The starting design is a nanobody that uses all three CDR loops to sit against the strands and adjoining loops of its target, a STAS domain-containing protein from Shewanella. All structures and binding effects described here are computed predictions rather than measurements. Residues are numbered sequentially along each chain, not by an antibody scheme.

Target sequence: MAVQVERKANFLILTFSDELNIFTVREHWEVLMALRGEPVSQLLVDVSAVTDLDTAGIQLLAWFCHQLPVEESRQFLGGDNPVVSRLVTLFSPEAPSLAAWLGNQETQ

Starting nanobody: QVQLVESGGGLVQPGGRLRLSCAASGFTSSSSLMQWYRQSPGTERELVAAILSSGTILDYGDSVKGRFTISRDNAKTTVYLEMNSLKPEDTATYYCSAYVRARDYWGRGTQVTVSS

Co-folded model of the target and the binder:
């Protein structure tokens, strides 16, 4: 199921549900690419309802964080989702959260 | 069962103040977005304020910036809206909303009337 996009007054919500993995990343990517032509001041990324996450899925998130300029803030919901936190810990045991891990990717 | 119960509404004079509360139950996730909306008869529902479980405030509606403050107490699973310098145009039904695990939940609303 592709990522759901909802626009609120001053922020954009991206909601990932179910599978975010090698079998679904293309569908997500197609939706995310359509967002590139629109300015975004605040972004909320929700991964709390993700039930399956692999390396392809987390790389898509990292890629997207580099591709979409966000003027004010980027925030995450669901960093404590065990599906997400387990994978983040495996990739970067020193990172305290999904947001911190994704931010570190930007500095390199 | 997710339940949201608003309270604290009432009748106040212009320039007055009110504090709304939204008591939430039926979810234990620390990952949530809590919001206040308002609606006057004949209008569309409008966002008043939004706050994440982290305490980060995402938005205030333009007409309430500087006068309203959103806050939350995660230990009590309660969200507040402090309303100061109230104006007649703030008269509306105020609704609490929770966005949790990709679903929206709504309270029944509490009436705020600002009239001299």

The binder's Leu33, Ala50, Leu58 and Asp59 gather around target Phe11, while its Leu52 lies against target Leu44, Gln75 and Leu77. In CDR1, Ser30 and Ser31 hydrogen-bond to target Asp80. In CDR3, Tyr99 reaches target Thr15 and Asp46, and Asp104 sits near the like-charged target Glu6. Each trial is compared with the incumbent, the best design so far, which is initially this one.

After Leu58Asp, the binder is predicted to hold the target far more loosely than the incumbent does. Leu58, in CDR2, rests on target Phe11 and makes a backbone hydrogen bond to target Gln42. The variant has no reliable pose, plausibly because a short, charged side chain is poor cover for an aromatic ring.

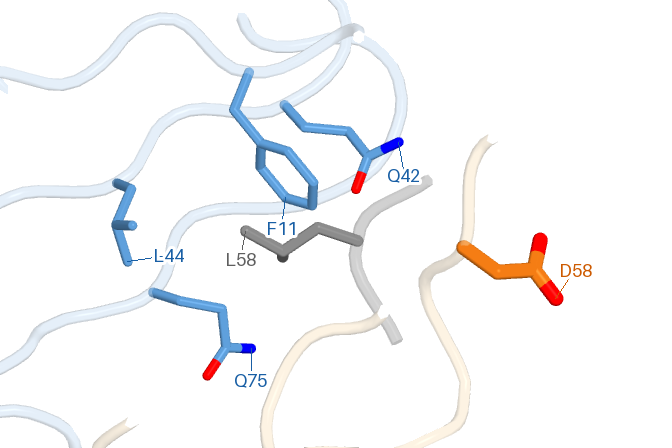
Leu58Asp near target Phe11 and Gln42, with the old side chain in gray, the new one in orange and target residues in blue. Throughout, dashed lines are the polar contacts of just the one model drawn; the text goes by what most predictions agree on, which may be fewer bonds.

The predicted binding call for Ala102Gln is a large loss. Ala102, in CDR3, only grazes target Thr15, Ser17, Asp46, Ser48 and Ala49, and with glutamine the complex cannot be modelled with confidence. Light contact with close neighbors may signal a tight space rather than one waiting to be filled.

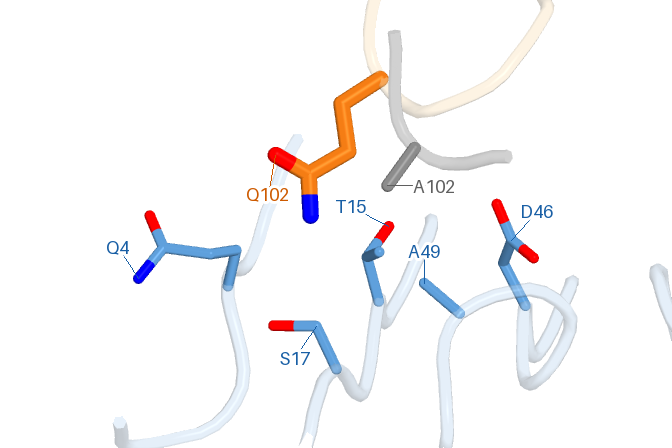
Ala102Gln with target Thr15, Ser17, Asp46 and Ala49.

Leu58Val is predicted to be a heavy loser for binding. Valine keeps the nonpolar character of the side chain facing target Phe11, yet the binder's placement again becomes uncertain. Both replacements are shorter than leucine, which suggests that reach and shape matter here.

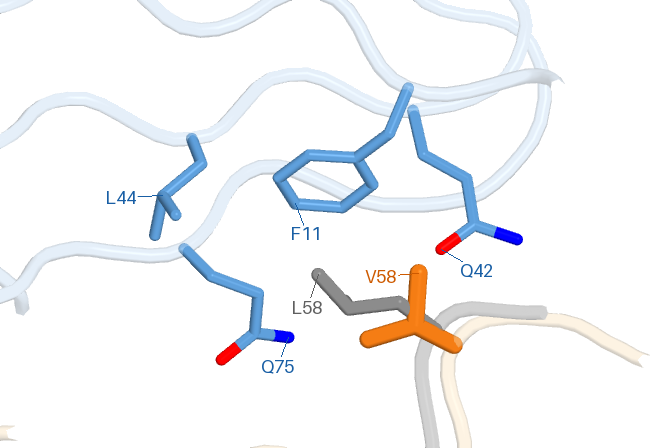
Leu58Val beside target Phe11, Gln42 and Leu44.

In brief, Leu52Trp is predicted to be far worse. Leu52, in CDR2, fits against target Leu44, Gln75 and Leu77, whereas the variant finds no dependable binding position. The rigid indole is probably too large for this stretch of strand surface.

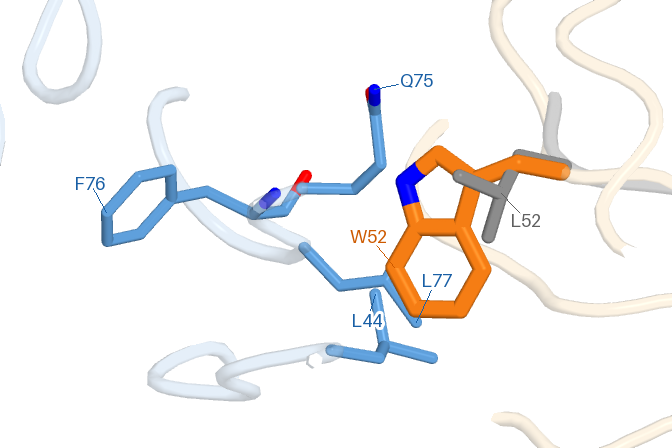
Leu52Trp, laid onto the earlier design's pose, with target Leu44, Gln75 and Leu77.

What Ser30Thr produces is essentially unaltered predicted binding. Threonine retains a hydroxyl, and the hydrogen bond from this CDR1 position to target Asp80 persists. Framework Leu47 gains contact with target Phe11, but no net benefit follows, and the incumbent stays.

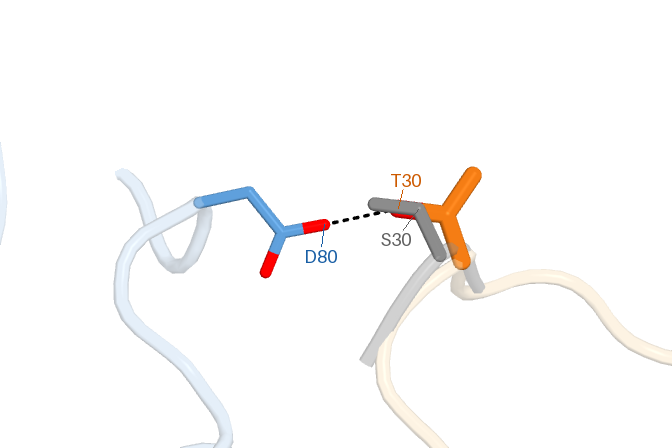
Ser30Thr next to target Asp80.

With Leu33Met, binding is expected to stay about level with the incumbent. Methionine preserves this CDR1 position's contact with target Phe11 and extends to target Leu44, while the binder's Leu52 loses contact with target Leu77. The gain and loss may cancel, and the substitution is not kept.

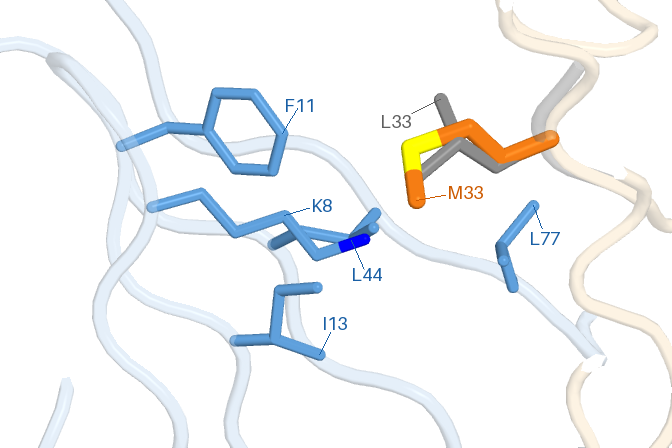
Leu33Met among target Phe11, Ile13, Leu44 and Leu77.

After Leu33Phe, the modelled binder holds the target more loosely than the incumbent does. An aromatic ring might seem a natural partner for target Phe11, but no trustworthy pose emerges. Since methionine is tolerated, the site seems to accept a flexible aliphatic chain more readily than a broad, rigid ring.

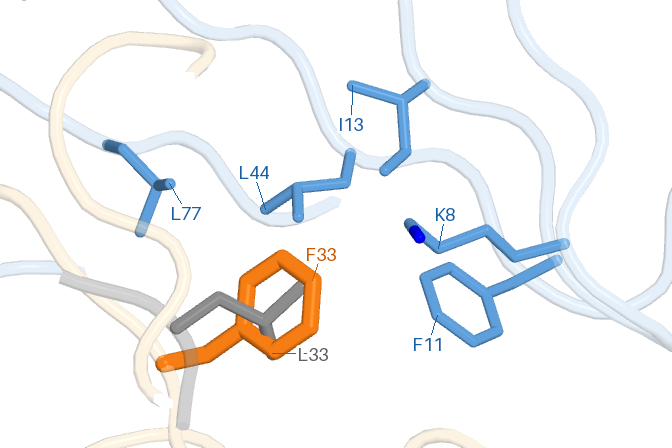
Leu33Phe among target Phe11, Ile13, Leu44 and Leu77.

For Ser32Leu, the computed binding call is a large loss. Ser32, in CDR1, merely brushes target Leu77, and the leucine variant cannot be placed reliably. So slight an original contact does not explain the result.

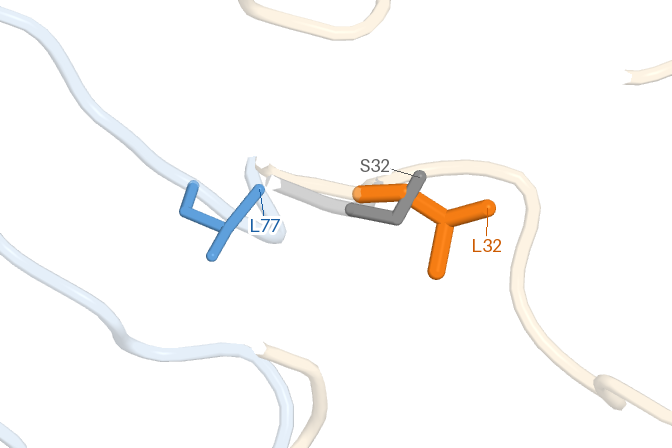
Ser32Leu near target Leu77.

Ala102Lys loses heavily in predicted binding. A positive charge could in principle pair with target Asp46, which Ala102 lightly touches, but the pose is left unresolved. Two long side chains, one neutral and one charged, now fare alike here, pointing to a lack of room.

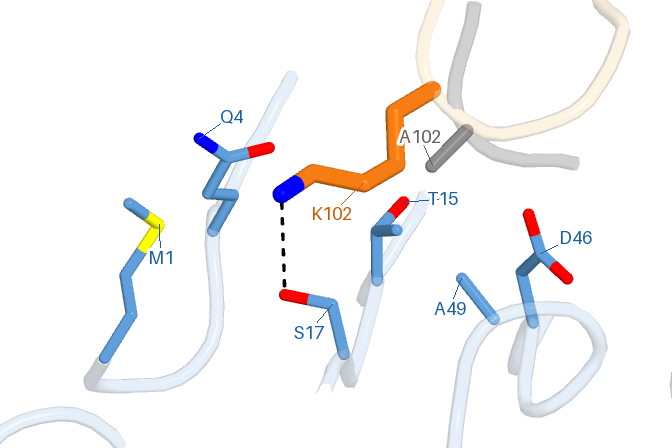
Ala102Lys with target Thr15, Ser17, Asp46 and Ala49.

The prediction for Ser31Leu is, in short, far worse. Ser31 lies against target Leu77 and hydrogen-bonds to both the backbone of target Gly78 and target Asp80. Leucine removes the hydroxyl and adds bulk close to the target's loop, either of which could explain why no credible pose remains.

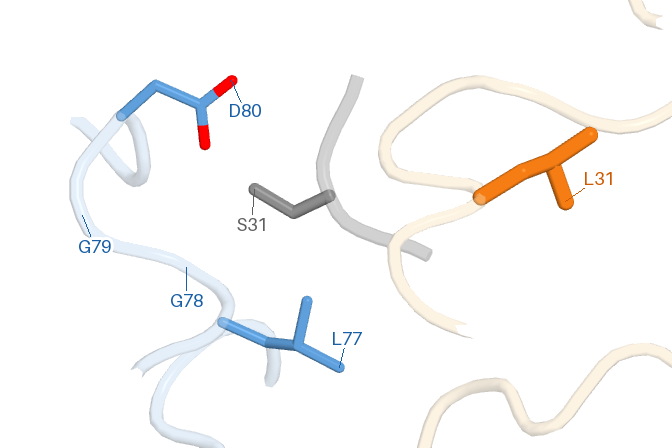
Ser31Leu, laid onto the earlier design's pose, with target Leu77, Gly78 and Asp80.

Ser31Lys produces much weaker predicted binding. Lysine can donate hydrogen bonds and complements the charge of target Asp80, yet the modelled complex is unreliable. Its amine probably lies too far along the side chain to replace serine's short-range interactions.

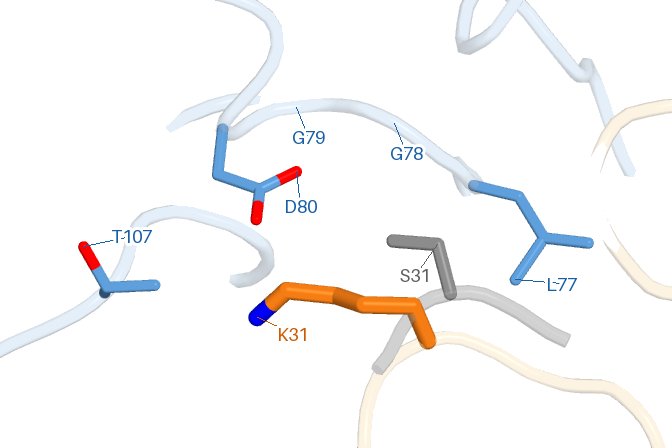
Ser31Lys with target Leu77, Gly78, Gly79 and Asp80.

With Ser31Ile, binding is expected to fall far below that of the incumbent. Isoleucine offers a nonpolar partner for target Leu77, but it branches near the backbone, has no hydroxyl and yields no settled pose. Together, these replacements suggest that position 31 needs a small polar residue.

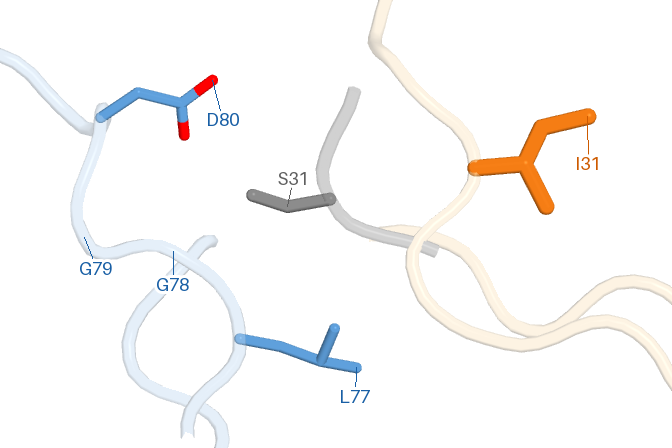
Ser31Ile, laid onto the earlier design's pose, with target Leu77, Gly78 and Asp80.

After Tyr99His, the binder is predicted to hold the target more tightly than the incumbent does. Tyr99, in CDR3, lies against target Ile13, Asp46 and Leu77 and hydrogen-bonds to Thr15 and Asp46. Of these interactions, histidine keeps only the hydrogen bond to Asp46, so the contacts alone do not account for the gain. A smaller polar ring may sit more comfortably beside the carboxylate. This variant becomes the incumbent.

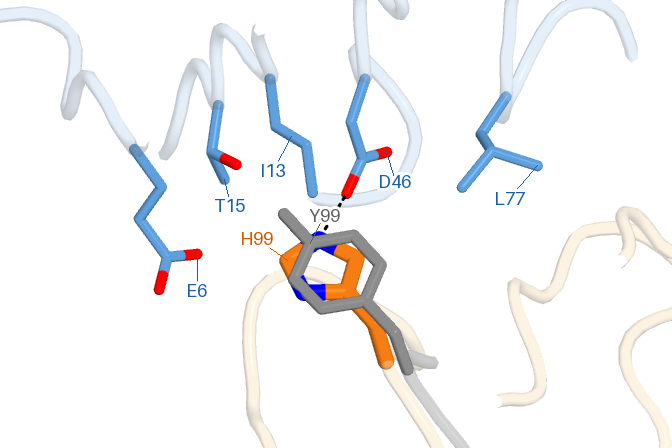
Tyr99His with target Ile13, Thr15, Asp46 and Leu77.

The predicted binding call for Ser32Trp, made on the His99 design, is a gain. Like serine, tryptophan only skims target Leu77, and the differences appear elsewhere. The binder's Ser29 and the backbone of its Ser30 gain hydrogen bonds to target Asp80, and Arg101 gains one to the backbone of target Ser48. Meanwhile, Ser31 gives up its bond to Asp80, and Leu52 its contact with Leu77. Tryptophan may act indirectly by reseating CDR1, although the contacts do not show why leucine, tried on the starting design, fares so differently. Trp32 is carried forward.

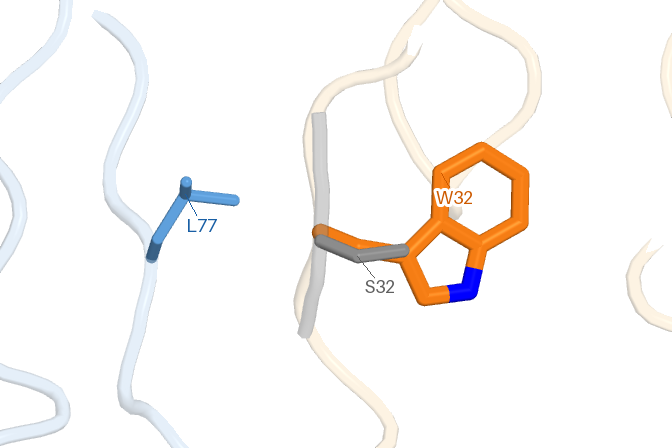
Ser32Trp near target Leu77.

Leu52Val, added to His99 and Trp32, is a predicted winner for binding. Valine keeps leucine's contacts with target Leu44 and Gln75. The binder's Ser54 and Thr56 now hydrogen-bond to Gln75, with Thr56 also resting against it, while Leu33 loses contact with target Phe11. A shorter side chain probably lets CDR2 settle closer to the strand, consistent with the poor showing of tryptophan at this position. The variant becomes the incumbent.

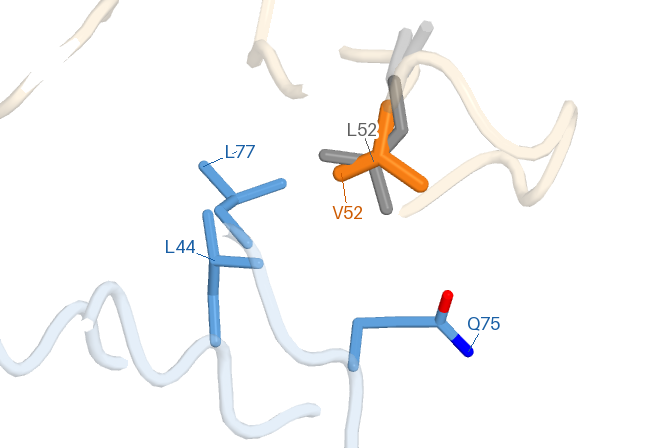
Leu52Val with target Leu44, Gln75 and Leu77.

Ala50Val is, in short, predicted to be far worse than the incumbent. This CDR2 position touches target Phe11 with either side chain. With valine, however, the binder's Leu47 loses contact with Phe11, Val52 loses contact with target Gln75, and Thr56 loses its hydrogen bond to Gln75. The extra methyl groups appear to prop the surfaces apart, and Ala50 is retained.

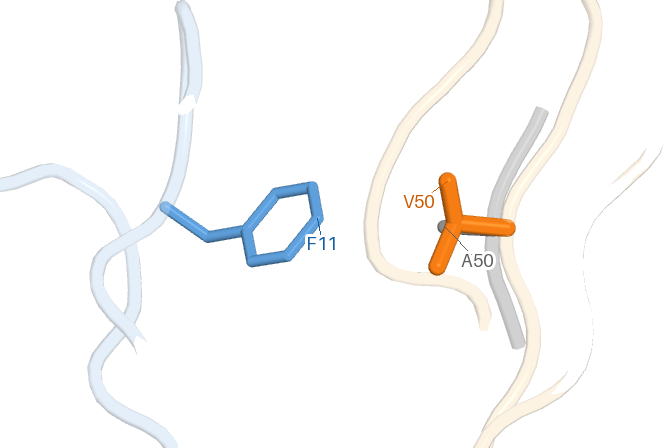
Ala50Val against target Phe11.

The best design overall is Ser32Trp + Leu52Val + Tyr99His. It has a confidently modelled interface and is predicted to bind far better than the starting nanobody.

Final nanobody: QVQLVESGGGLVQPGGRLRLSCAASGFTSSSWLMQWYRQSPGTERELVAAIVSSGTILDYGDSVKGRFTISRDNAKTTVYLEMNSLKPEDTATYYCSAHVRARDYWGRGTQVTVSS

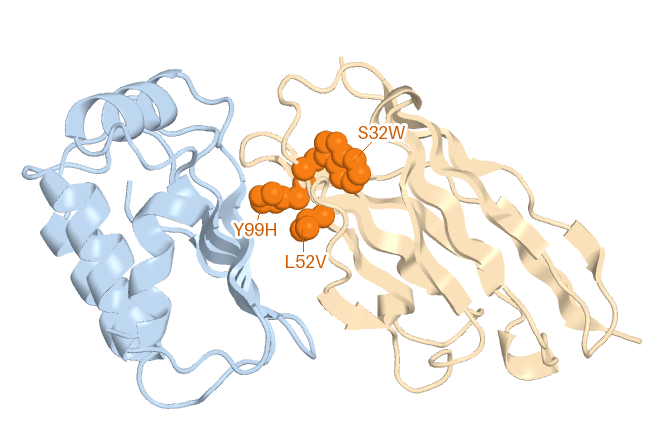
The final complex, with the target in pale blue, the binder in pale orange and the side chains that differ from the start as orange spheres.

For this target, the predictions favor a close fit over added bulk at the contact positions. Target Phe11 is covered by the binder's Leu47, Ala50, Leu58 and Asp59, the last also hydrogen-bonding to target Asn10. Position 50 does best kept small, and position 58 with the full reach of leucine. Position 33, which meets target Leu44 in the final design, accepts leucine or methionine in the starting design but disfavors phenylalanine. At position 52, compact valine is preferred, with Ser54 and Thr56 supplying hydrogen bonds to target Gln75.

Along the target loop from Gly78 to Asp80, the predictions favor small hydroxyl-bearing residues: Ser29, serine or threonine at position 30, and especially Ser31. Near target Asp46, they favor histidine at position 99 and alanine at position 102, whose backbone hydrogen-bonds to that aspartate in the final design, with Arg101 engaging target Ser48 alongside. Trp32 is the one favorable enlargement, and its benefit seems indirect. The changes to avoid are larger side chains at positions 31, 50 and 102, aromatic bulk at 33 and 52, shorter side chains at 58, and leucine at 32. Neither a lysine placed near a target aspartate nor a ring placed near Phe11 improves predicted binding in these trials, so complementary chemistry appears to need a matching shape.